# Mutating a minibinder against Rru_A3059

On its target, the UPF0301 protein Rru_A3059 from Rhodospirillum rubrum, this 82-residue minibinder covers an N-terminal helix, largely hydrophobic strands and the charged loops beside them. The binder itself is a leading loop followed by three helices. All structures and binding outcomes here are predicted, not measured.

Target sequence: MPTLLQKHEGYLTGHCLVAMPGMGDPRFEGTVIYLCAHTAEGAMGIVINRELEEISFPDIVGQLGIQPTPFCDDVRVQFGGPVETGRGFVLHTSDYQNEGTLSVDDSMALTATLDVLRAIASGDGPMRVIMALGYAGWGAGQLDGELKGNVWLTVPADRQLVFETAVKDKYTTAMGRLGIDPRLLSENAGHA

Starting binder: DINFDPDEDSPFMGLLILNKALFELRKALEKLDEEKAKEIFKEFRRIGRKYLKNEKDLKKFLKLMDEWEKEAKEFFEEKRKQ

Co-folded model of the target and the binder:
């Protein structure tokens, strides 16, 4: 393997970060974050367990000049993170590809062009989608330092966790994959 | 207003592009497909020039593409010796 691939084998693109109880940043307590990119230059991720219930996907496509259809009715809108909170992304399954699609791995991709919204409205969109507003960002080395500080747990992402688990259940489901009951961590935080 | 405009730069667009480039390069290198790797470097320089509006970010991105391409060439040279 080339050195460039070996240098990136420890990075967590396509994983979920799960916030440890008591991590200390109120913007991220209780979050599950899908990492879209993690490299030596930094990281970018989408919070996947904070729904924006007051913002509907039909309203978003309408604002962007696309006629809403019944295909739009089931798309959930997430608060993706605190950076650029007006900027929209569609996190989706990799069965949809367009010139503007940025593959994360073999399963999932991110698209931020109107073409994906038109495809969803016409019934030709990705099999599974999350509409996100905003994202979480880390500078070079920042996430790596936080991982060493044990403020995040990590799990591989899959369709079940990302698209098929209810928002309110994603945190406990992710912890469960690691064999962790979050209530036990909360009870022990003051004793460690 | 919701922003879904691909021409508007984002501070983290370079990371997403780099990650996509790594994803495509891994596949080409695992298959020993040198021609595909050359096409990937050409395509991702084009994508970088199209979407990275900040001059400093673009310069950094293109420098990384140059470094990665050098490493890929060294990899294919080593595989030809085996």
């Amino acid at each position: 393997m080339p050195t460039l691939l070996q240098k990136h084998e420890g990075y967590l693109t396509g994983h979920c970060l799960v916030a440890m109880p008591g991590m200390g940043d109120p913007r991220f307590e209780g979050t599950v974050i899908y990492l879209c990119a993690h490299t030596a230059e930094g990281a970018m991720g989408i919070v996947i367990n904070r729904e924006l219930e007051e913002i509907s996907f039909p309203d978003i496509v309408g604002q962007l000049g696309i006629q809403p259809t019944p295909f739009c009715d089931d798309v959930r809108v997430q608060f993706g993170g605190p950076v650029e909170t007006g900027r929209g992304f569609v996190l989706h399954t990799s069965d949809y590809q367009n010139e503007g699609t940025l593959s994360v791995d073999d399963s999932m991709a991110l698209t931020a062009t109107l073409d994906v919204l038109r495809a969803i409205a016409s019934g030709d969109g990705p099999m599974r989608v999350i509409m996100a507003l905003g994202y979480a960002g880390w500078g070079a080395g920042q996430l790596d330092g936080e991982l060493k500080g044990n403020v995040w747990l990590t799990v591989p992402a899959d369709r079940q966790l990302v698209f098929e688990t209810a928002v309110k259940d994603k945190y406990t489901t992710a912890m469960g994959r690691l064999g962790i009951d979050p209530r036990l961590l909360s009870e022990n935080a003051g004793h460690a | 207003d919701i922003n879904f405009d691909p021409d508007e730069d984002s501070p983290f667009m370079g990371l997403l592009i780099l990650n996509k480039a790594l994803f495509e390069l891994r596949k080409a290198l695992e298959k020993l497909d040198e021609e595909k790797a050359k096409e990937i470097f050409k395509e991702f320089r084009r994508i970088g020039r199209k979407y990275l509006k900040n001059e400093k970010d673009l310069k950094k991105f293109l420098k990384l593409m140059d470094e990665w391409e050098k490493e890929a060439k060294e990899f294919f040279e080593e595989k030809r010796k085996q």

Each round mutates the reference, the best binder so far. Target residues are marked as such; all others are the binder's.

## Round 1: Glu8Trp/Asn19Ser

Q: What does Glu8Trp/Asn19Ser do?

A: It comes out slightly ahead in the prediction and becomes the reference. In the loop, Glu8's backbone hydrogen bond to target Arg87 gives way to Trp8 lying against target Arg87 and Phe89 and bonding to target Glu84. In helix 1, Ser19 preserves the hydrogen bond to target Thr13. Either mutation could be responsible.

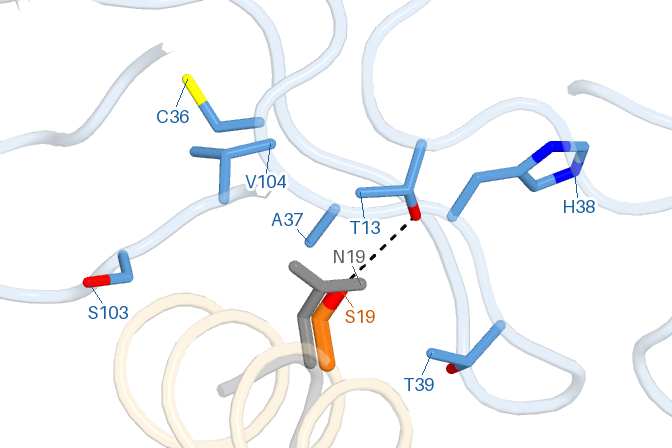
Asn19Ser near target Thr13 and Ala37, with the old side chain gray, the new one orange and target residues blue. These views use one predicted model apiece and draw its polar contacts as dashes; the discussion ignores those that don't recur across predictions.

## Round 2: Leu22Asn/Arg26Val

Q: How does Leu22Asn/Arg26Val fare in helix 1?

A: Predicted affinity is lower, so the reference stays. Leu22 and Arg26 rest against target His8 and Leu5, respectively. A polar asparagine and a short valine may cover that helix poorly, but the mutant cannot be placed reliably.

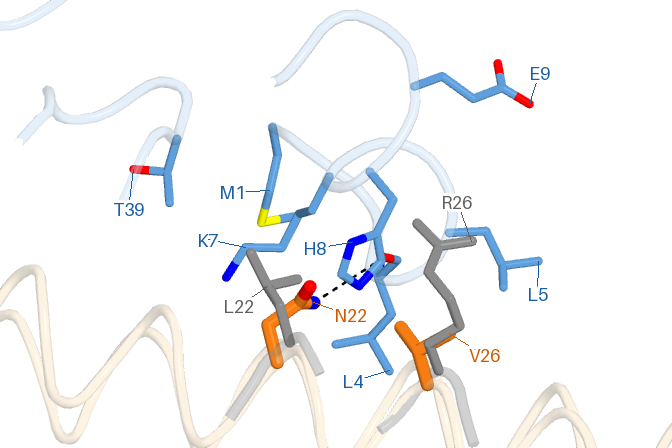
Leu22Asn/Arg26Val beside target Leu5 and His8.

## Round 3: Ser10Ile/Phe23Asn

Q: What follows from Ser10Ile/Phe23Asn?

A: Predicted binding is greatly reduced. Isoleucine lacks the hydroxyl that links loop residue Ser10 to target Tyr135, and asparagine removes the ring lying against target Asp105 and Asp106. Either loss may matter, though the new binding geometry is uncertain.

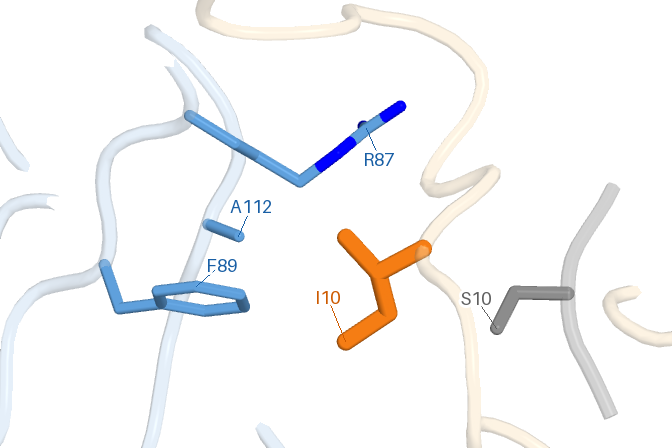
Ser10Ile near target Arg87, Phe89 and Ala112, with the old binder laid onto the new pose.

## Round 4: Phe12Gly/Ser19Glu

Q: Where does Phe12Gly/Ser19Glu leave the design?

A: Behind in the prediction, with no dependable placement. Glycine gives up Phe12's contacts with target Ala43, Met44, Tyr135 and Gly137 and may loosen helix 1. Glutamate may fit poorly in serine's spot beside target Ala37.

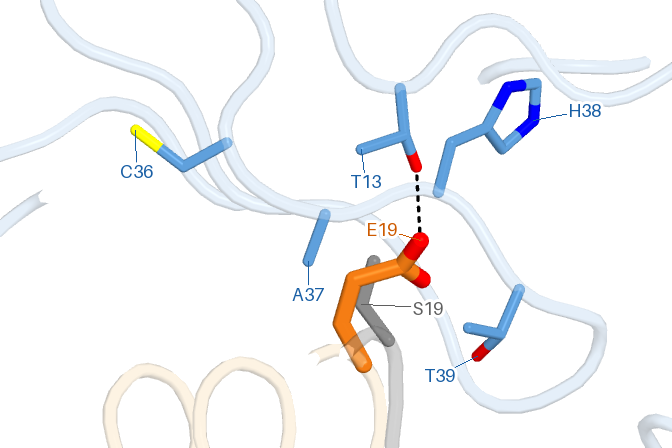
Ser19Glu beside target Thr13 and Ala37.

## Round 5: Asn3Phe/Trp8Glu

Q: What happens with Asn3Phe/Trp8Glu in the loop?

A: Predicted binding is essentially unchanged, and the reference stays. Phe3 keeps the hydrogen bonds to target Gly86 and Gly88, which use only backbone atoms. Glu8 loses tryptophan's contacts, perhaps offset by a new salt bridge from Asp7 to target Arg87.

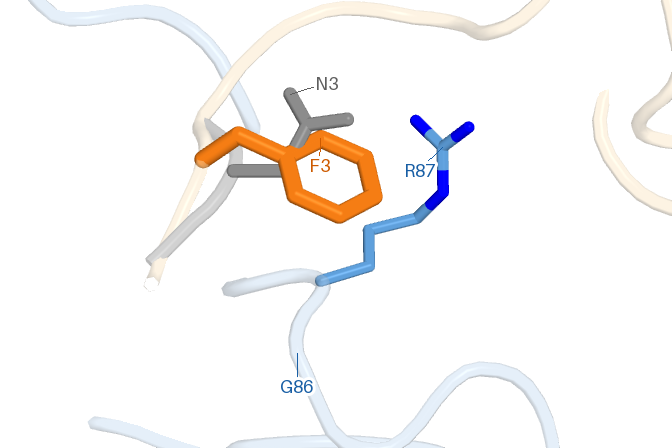
Asn3Phe beside target Gly86 and Arg87.

## Round 6: Trp8Asp/Leu29Gln/Tyr51Val

Q: How does Trp8Asp/Leu29Gln/Tyr51Val compare?

A: It probably comes out behind in the prediction and is dropped. Asp8 trades aromatic packing for a salt bridge to target Arg87. Gln29 hydrogen-bonds to target Thr3 instead of covering target Pro2 and Leu5, and Val51 loses a marginal contact from helix 2. The polar gains may not repay the lost packing.

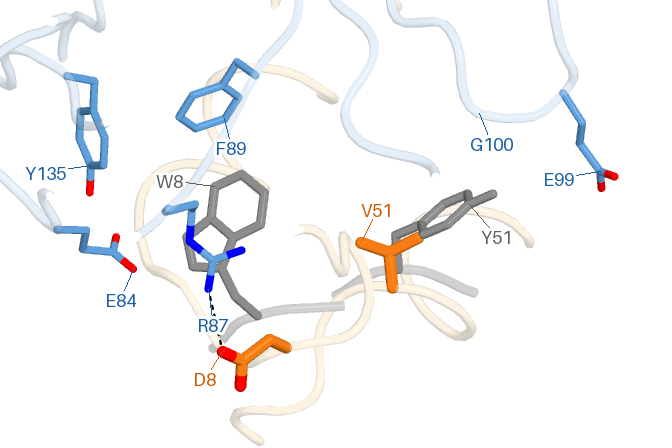
Trp8Asp/Tyr51Val with target Arg87, Phe89 and Glu99.

## Round 7: Asp1Leu/Pro6Asp

Q: What is the effect of Asp1Leu/Pro6Asp in the loop?

A: The modelled interface improves, making this the reference. Direct contacts do not explain why: residue 1 still only grazes target Gln63 and Gly86, and Asp6 touches target Thr113 less than proline does. Elsewhere, Asp5 gains a salt bridge to target Arg87, so the loop may settle differently.

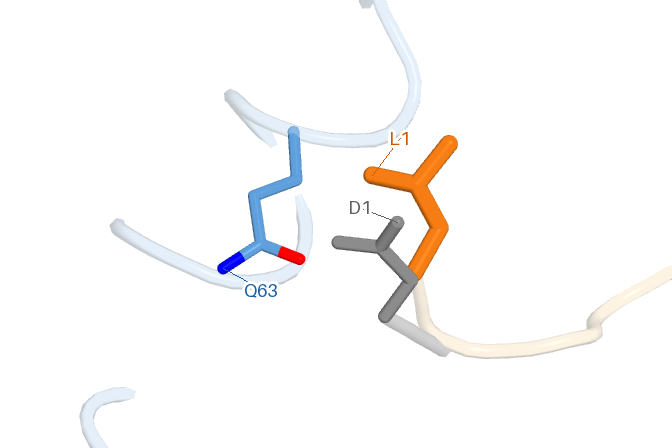
Asp1Leu near target Gln63.

## Round 8: Trp8Lys/Phe12Ala/Leu22Ile

Q: What comes of Trp8Lys/Phe12Ala/Leu22Ile?

A: Predicted affinity is slightly higher, and all three mutations carry forward. Lys8 replaces tryptophan's contacts with a backbone hydrogen bond to target Arg87. Ala12 still meets target Met44 and Tyr135, while Ile22 keeps target His8 and exchanges target Leu4 for Thr39. New links from Asp6 to target Arg87 and Ser10 to target Glu84 may compensate for the missing rings.

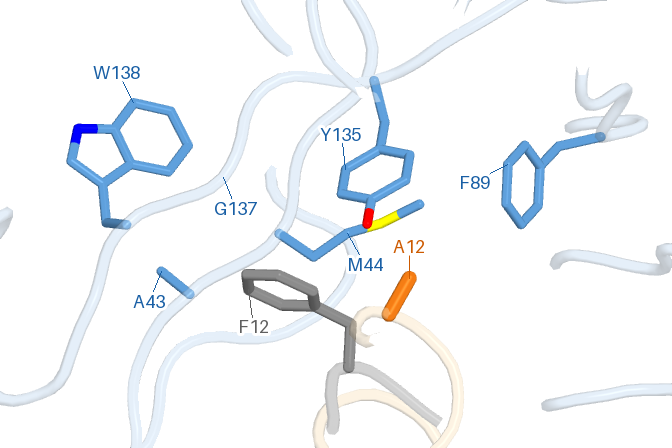
Phe12Ala beside target Met44 and Tyr135.

## Round 9: Ala12Pro/Arg26Glu

Q: How does the design respond to Ala12Pro/Arg26Glu?

A: Predicted binding is reduced. Pro12 retains alanine's contacts and adds target Arg87, but Asp6 loses its salt bridge there. Glu26 touches target Met1, abandoning target Leu5 and the backbone of target His8, plausibly because glutamate is shorter and cannot donate arginine's hydrogen bond.

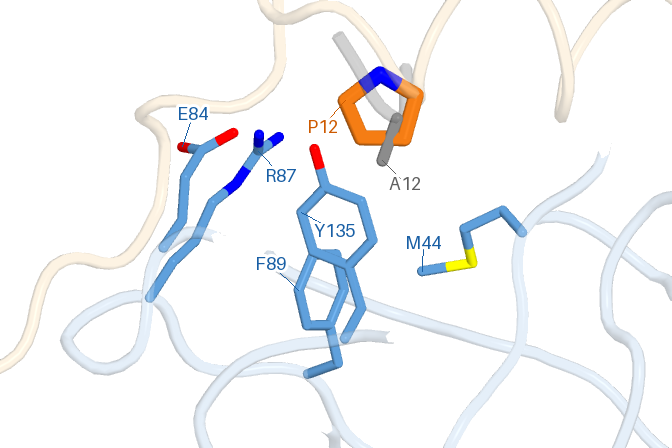
Ala12Pro among target Met44, Arg87 and Tyr135.

## Round 10: Asn3Asp/Leu15Pro/Trp68Phe

Q: What does Asn3Asp/Leu15Pro/Trp68Phe change?

A: The modelled interface deteriorates, although Asp3 adds a salt bridge to target Arg87 and Phe68 reaches beyond target Leu4 to Leu5 and His8. Pro15 loses leucine's packing against target Glu41, Gly42 and Ala43 and may distort helix 1, a plausible cause that is not tested alone.

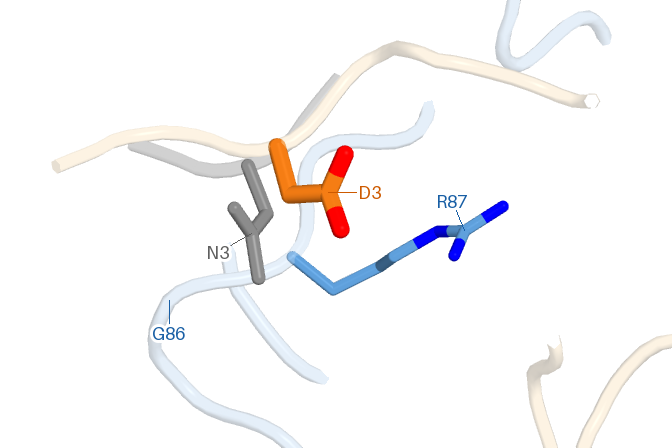
Asn3Asp beside target Gly86 and Arg87.

## Round 11: Ile2Asn/Leu64His/Trp68Met

Q: How does Ile2Asn/Leu64His/Trp68Met turn out?

A: It falls behind in the prediction. Polar Asn2 leaves hydrophobic target Ile60 and Leu133 to Leu1 and bonds to target Gly86, while Asn3 loses its backbone pairing, suggesting that the loop slips. In helix 3, His64 gains a hydrogen bond to target Glu41, and Met68 touches target Thr3 as well as Leu4.

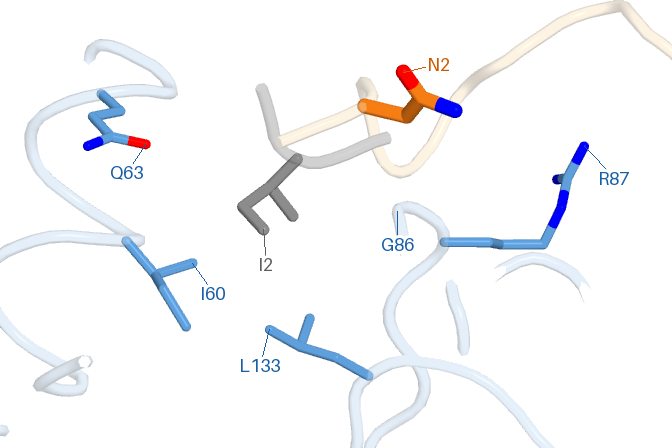
Ile2Asn with target Ile60, Gly86 and Leu133.

## Round 12: Lys50Asn/Glu71His

Q: What results from Lys50Asn/Glu71His?

A: Predicted affinity is lower. Asn50 forfeits helix 2's lysine salt bridge to target Glu99. His71 rests against target Met1 and Pro2, whereas Glu71 bonds to the backbone of target Thr3 and Leu4. A carboxylate likely suits the start of that target helix better.

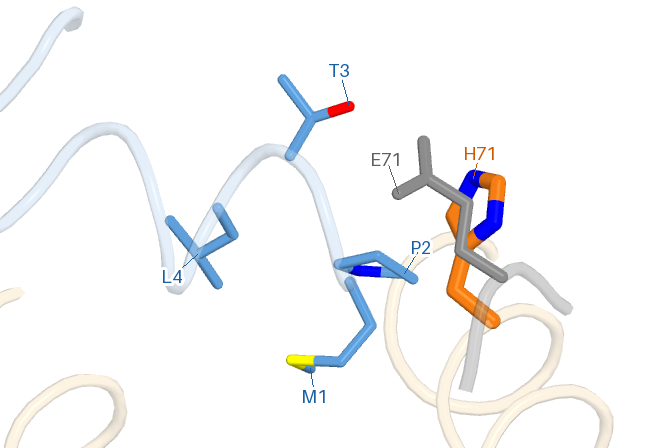
Glu71His beside target Met1, Pro2, Thr3 and Leu4.

## Round 13: Phe4Tyr/Asp5Met/Leu16Trp

Q: Where does Phe4Tyr/Asp5Met/Leu16Trp land?

A: Far behind in the prediction, with the binder repositioned. Tyr4 leaves phenylalanine's pocket, which includes target Leu64, Phe89, Val90 and Leu117, and Met5 loses the backbone pairing with target Ala112. Trp16 keeps target Leu102 but loses target Cys36, Met44 and Leu110. These hydrophobic sites may not accommodate an added hydroxyl or extra bulk.

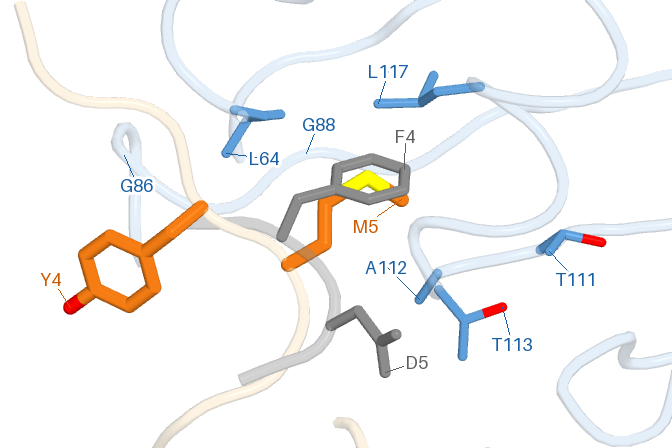
Phe4Tyr/Asp5Met with target Leu64, Gly86, Ala112 and Leu117.

## Round 14: Asn3Gln/Pro11Leu/Arg26Tyr

Q: What happens with Asn3Gln/Pro11Leu/Arg26Tyr?

A: Predicted affinity is much lower. Gln3 keeps its backbone bonds, and residue 11 remains peripheral. Tyr26 lies against target Leu5 and His8 without arginine's hydrogen bond, and the loop loses some polar links. These modest changes do not readily explain so large a drop.

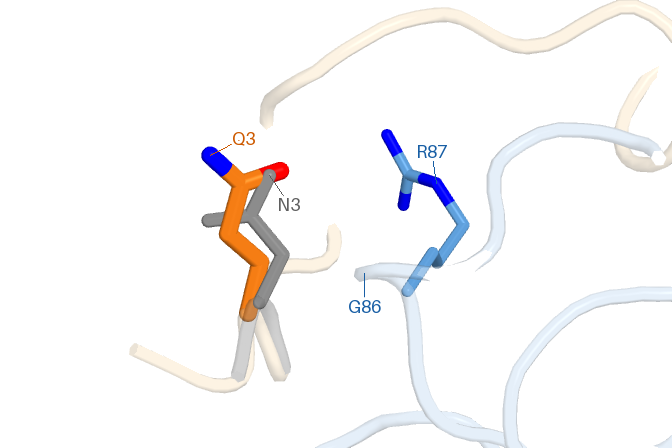
Asn3Gln beside target Gly86 and Arg87.

## Round 15: Ser19Phe/Phe23Tyr

Q: How does Ser19Phe/Phe23Tyr fare in helix 1?

A: The modelled interface deteriorates. Phe19 spreads beyond target Ala37 to neighbours including target Met44 and Leu102, while Tyr23 loses phenylalanine's contact with target Asp105 and Asp106. The binder shifts, possibly pushed by the larger residue 19.

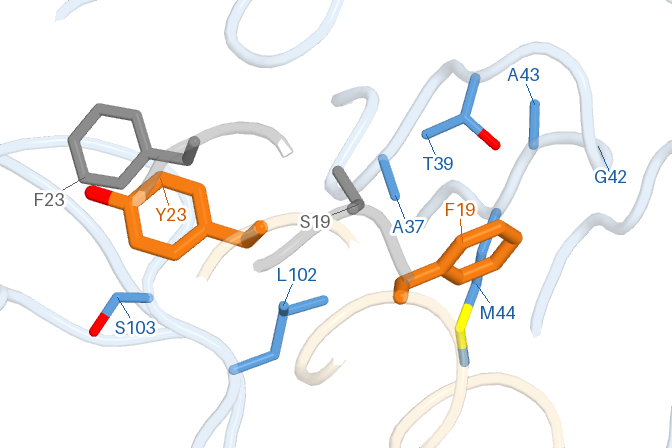
Ser19Phe/Phe23Tyr with target Ala37, Met44, Leu102 and Ser103.

## Round 16: Leu1Asp/Leu18Ile/Ser19Asn

Q: What does Leu1Asp/Leu18Ile/Ser19Asn do?

A: Predicted binding is about the same, so the reference stays. Residue 1 remains marginal. Asn19 adds hydrogen bonds to target Thr13 and Cys36, while Ile18 draws back from target Thr39 and Glu41; gains and losses may cancel.

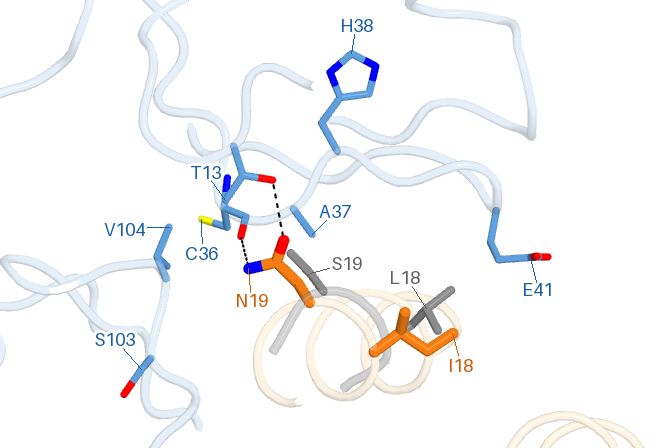
Leu18Ile/Ser19Asn with target Thr13, Cys36 and Glu41.

## What this target wants

The best design comes from round 8 and carries Asp1Leu/Pro6Asp/Glu8Lys/Phe12Ala/Asn19Ser/Leu22Ile. It comes out far ahead of the start in the prediction, with moderate confidence in its modelled interface.

Final binder: LINFDDDKDSPAMGLLILSKAIFELRKALEKLDEEKAKEIFKEFRRIGRKYLKNEKDLKKFLKLMDEWEKEAKEFFEEKRKQ

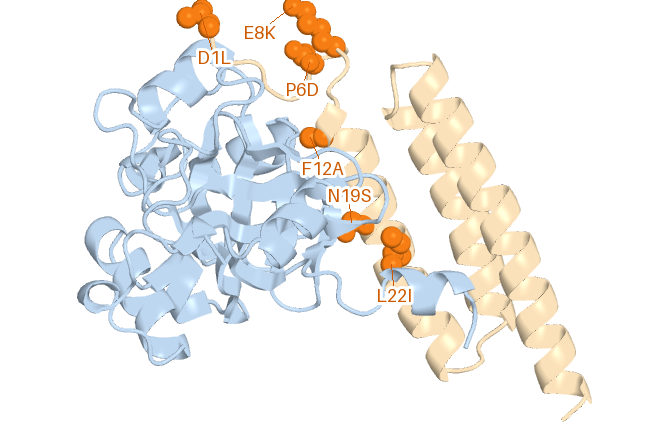
The final complex, with the target pale blue, the binder pale orange and side chains that differ from the start as orange spheres.

Because mutations come in groups, preferences at single positions are inferences. In the loop, the predictions favor hydrophobic Ile2 and Phe4, with backbone pairing at positions 3 and 5 and a hydrogen-bonding Ser10. Position 8 tolerates varied side chains.

Along helix 1, they favor leucines at 15, 16 and 29, alanine or phenylalanine at 12, a small polar residue at 19, an aliphatic one at 22, and Phe23. Among charged residues, they favor Arg26 and Glu71 at the target's N-terminal helix and Lys50 opposite target Glu99.

The predictions argue against glycine or proline at 12, proline at 15, added polarity at 2, 4, 22 or 23, bulky residues at 16 or 19, and replacing Arg26.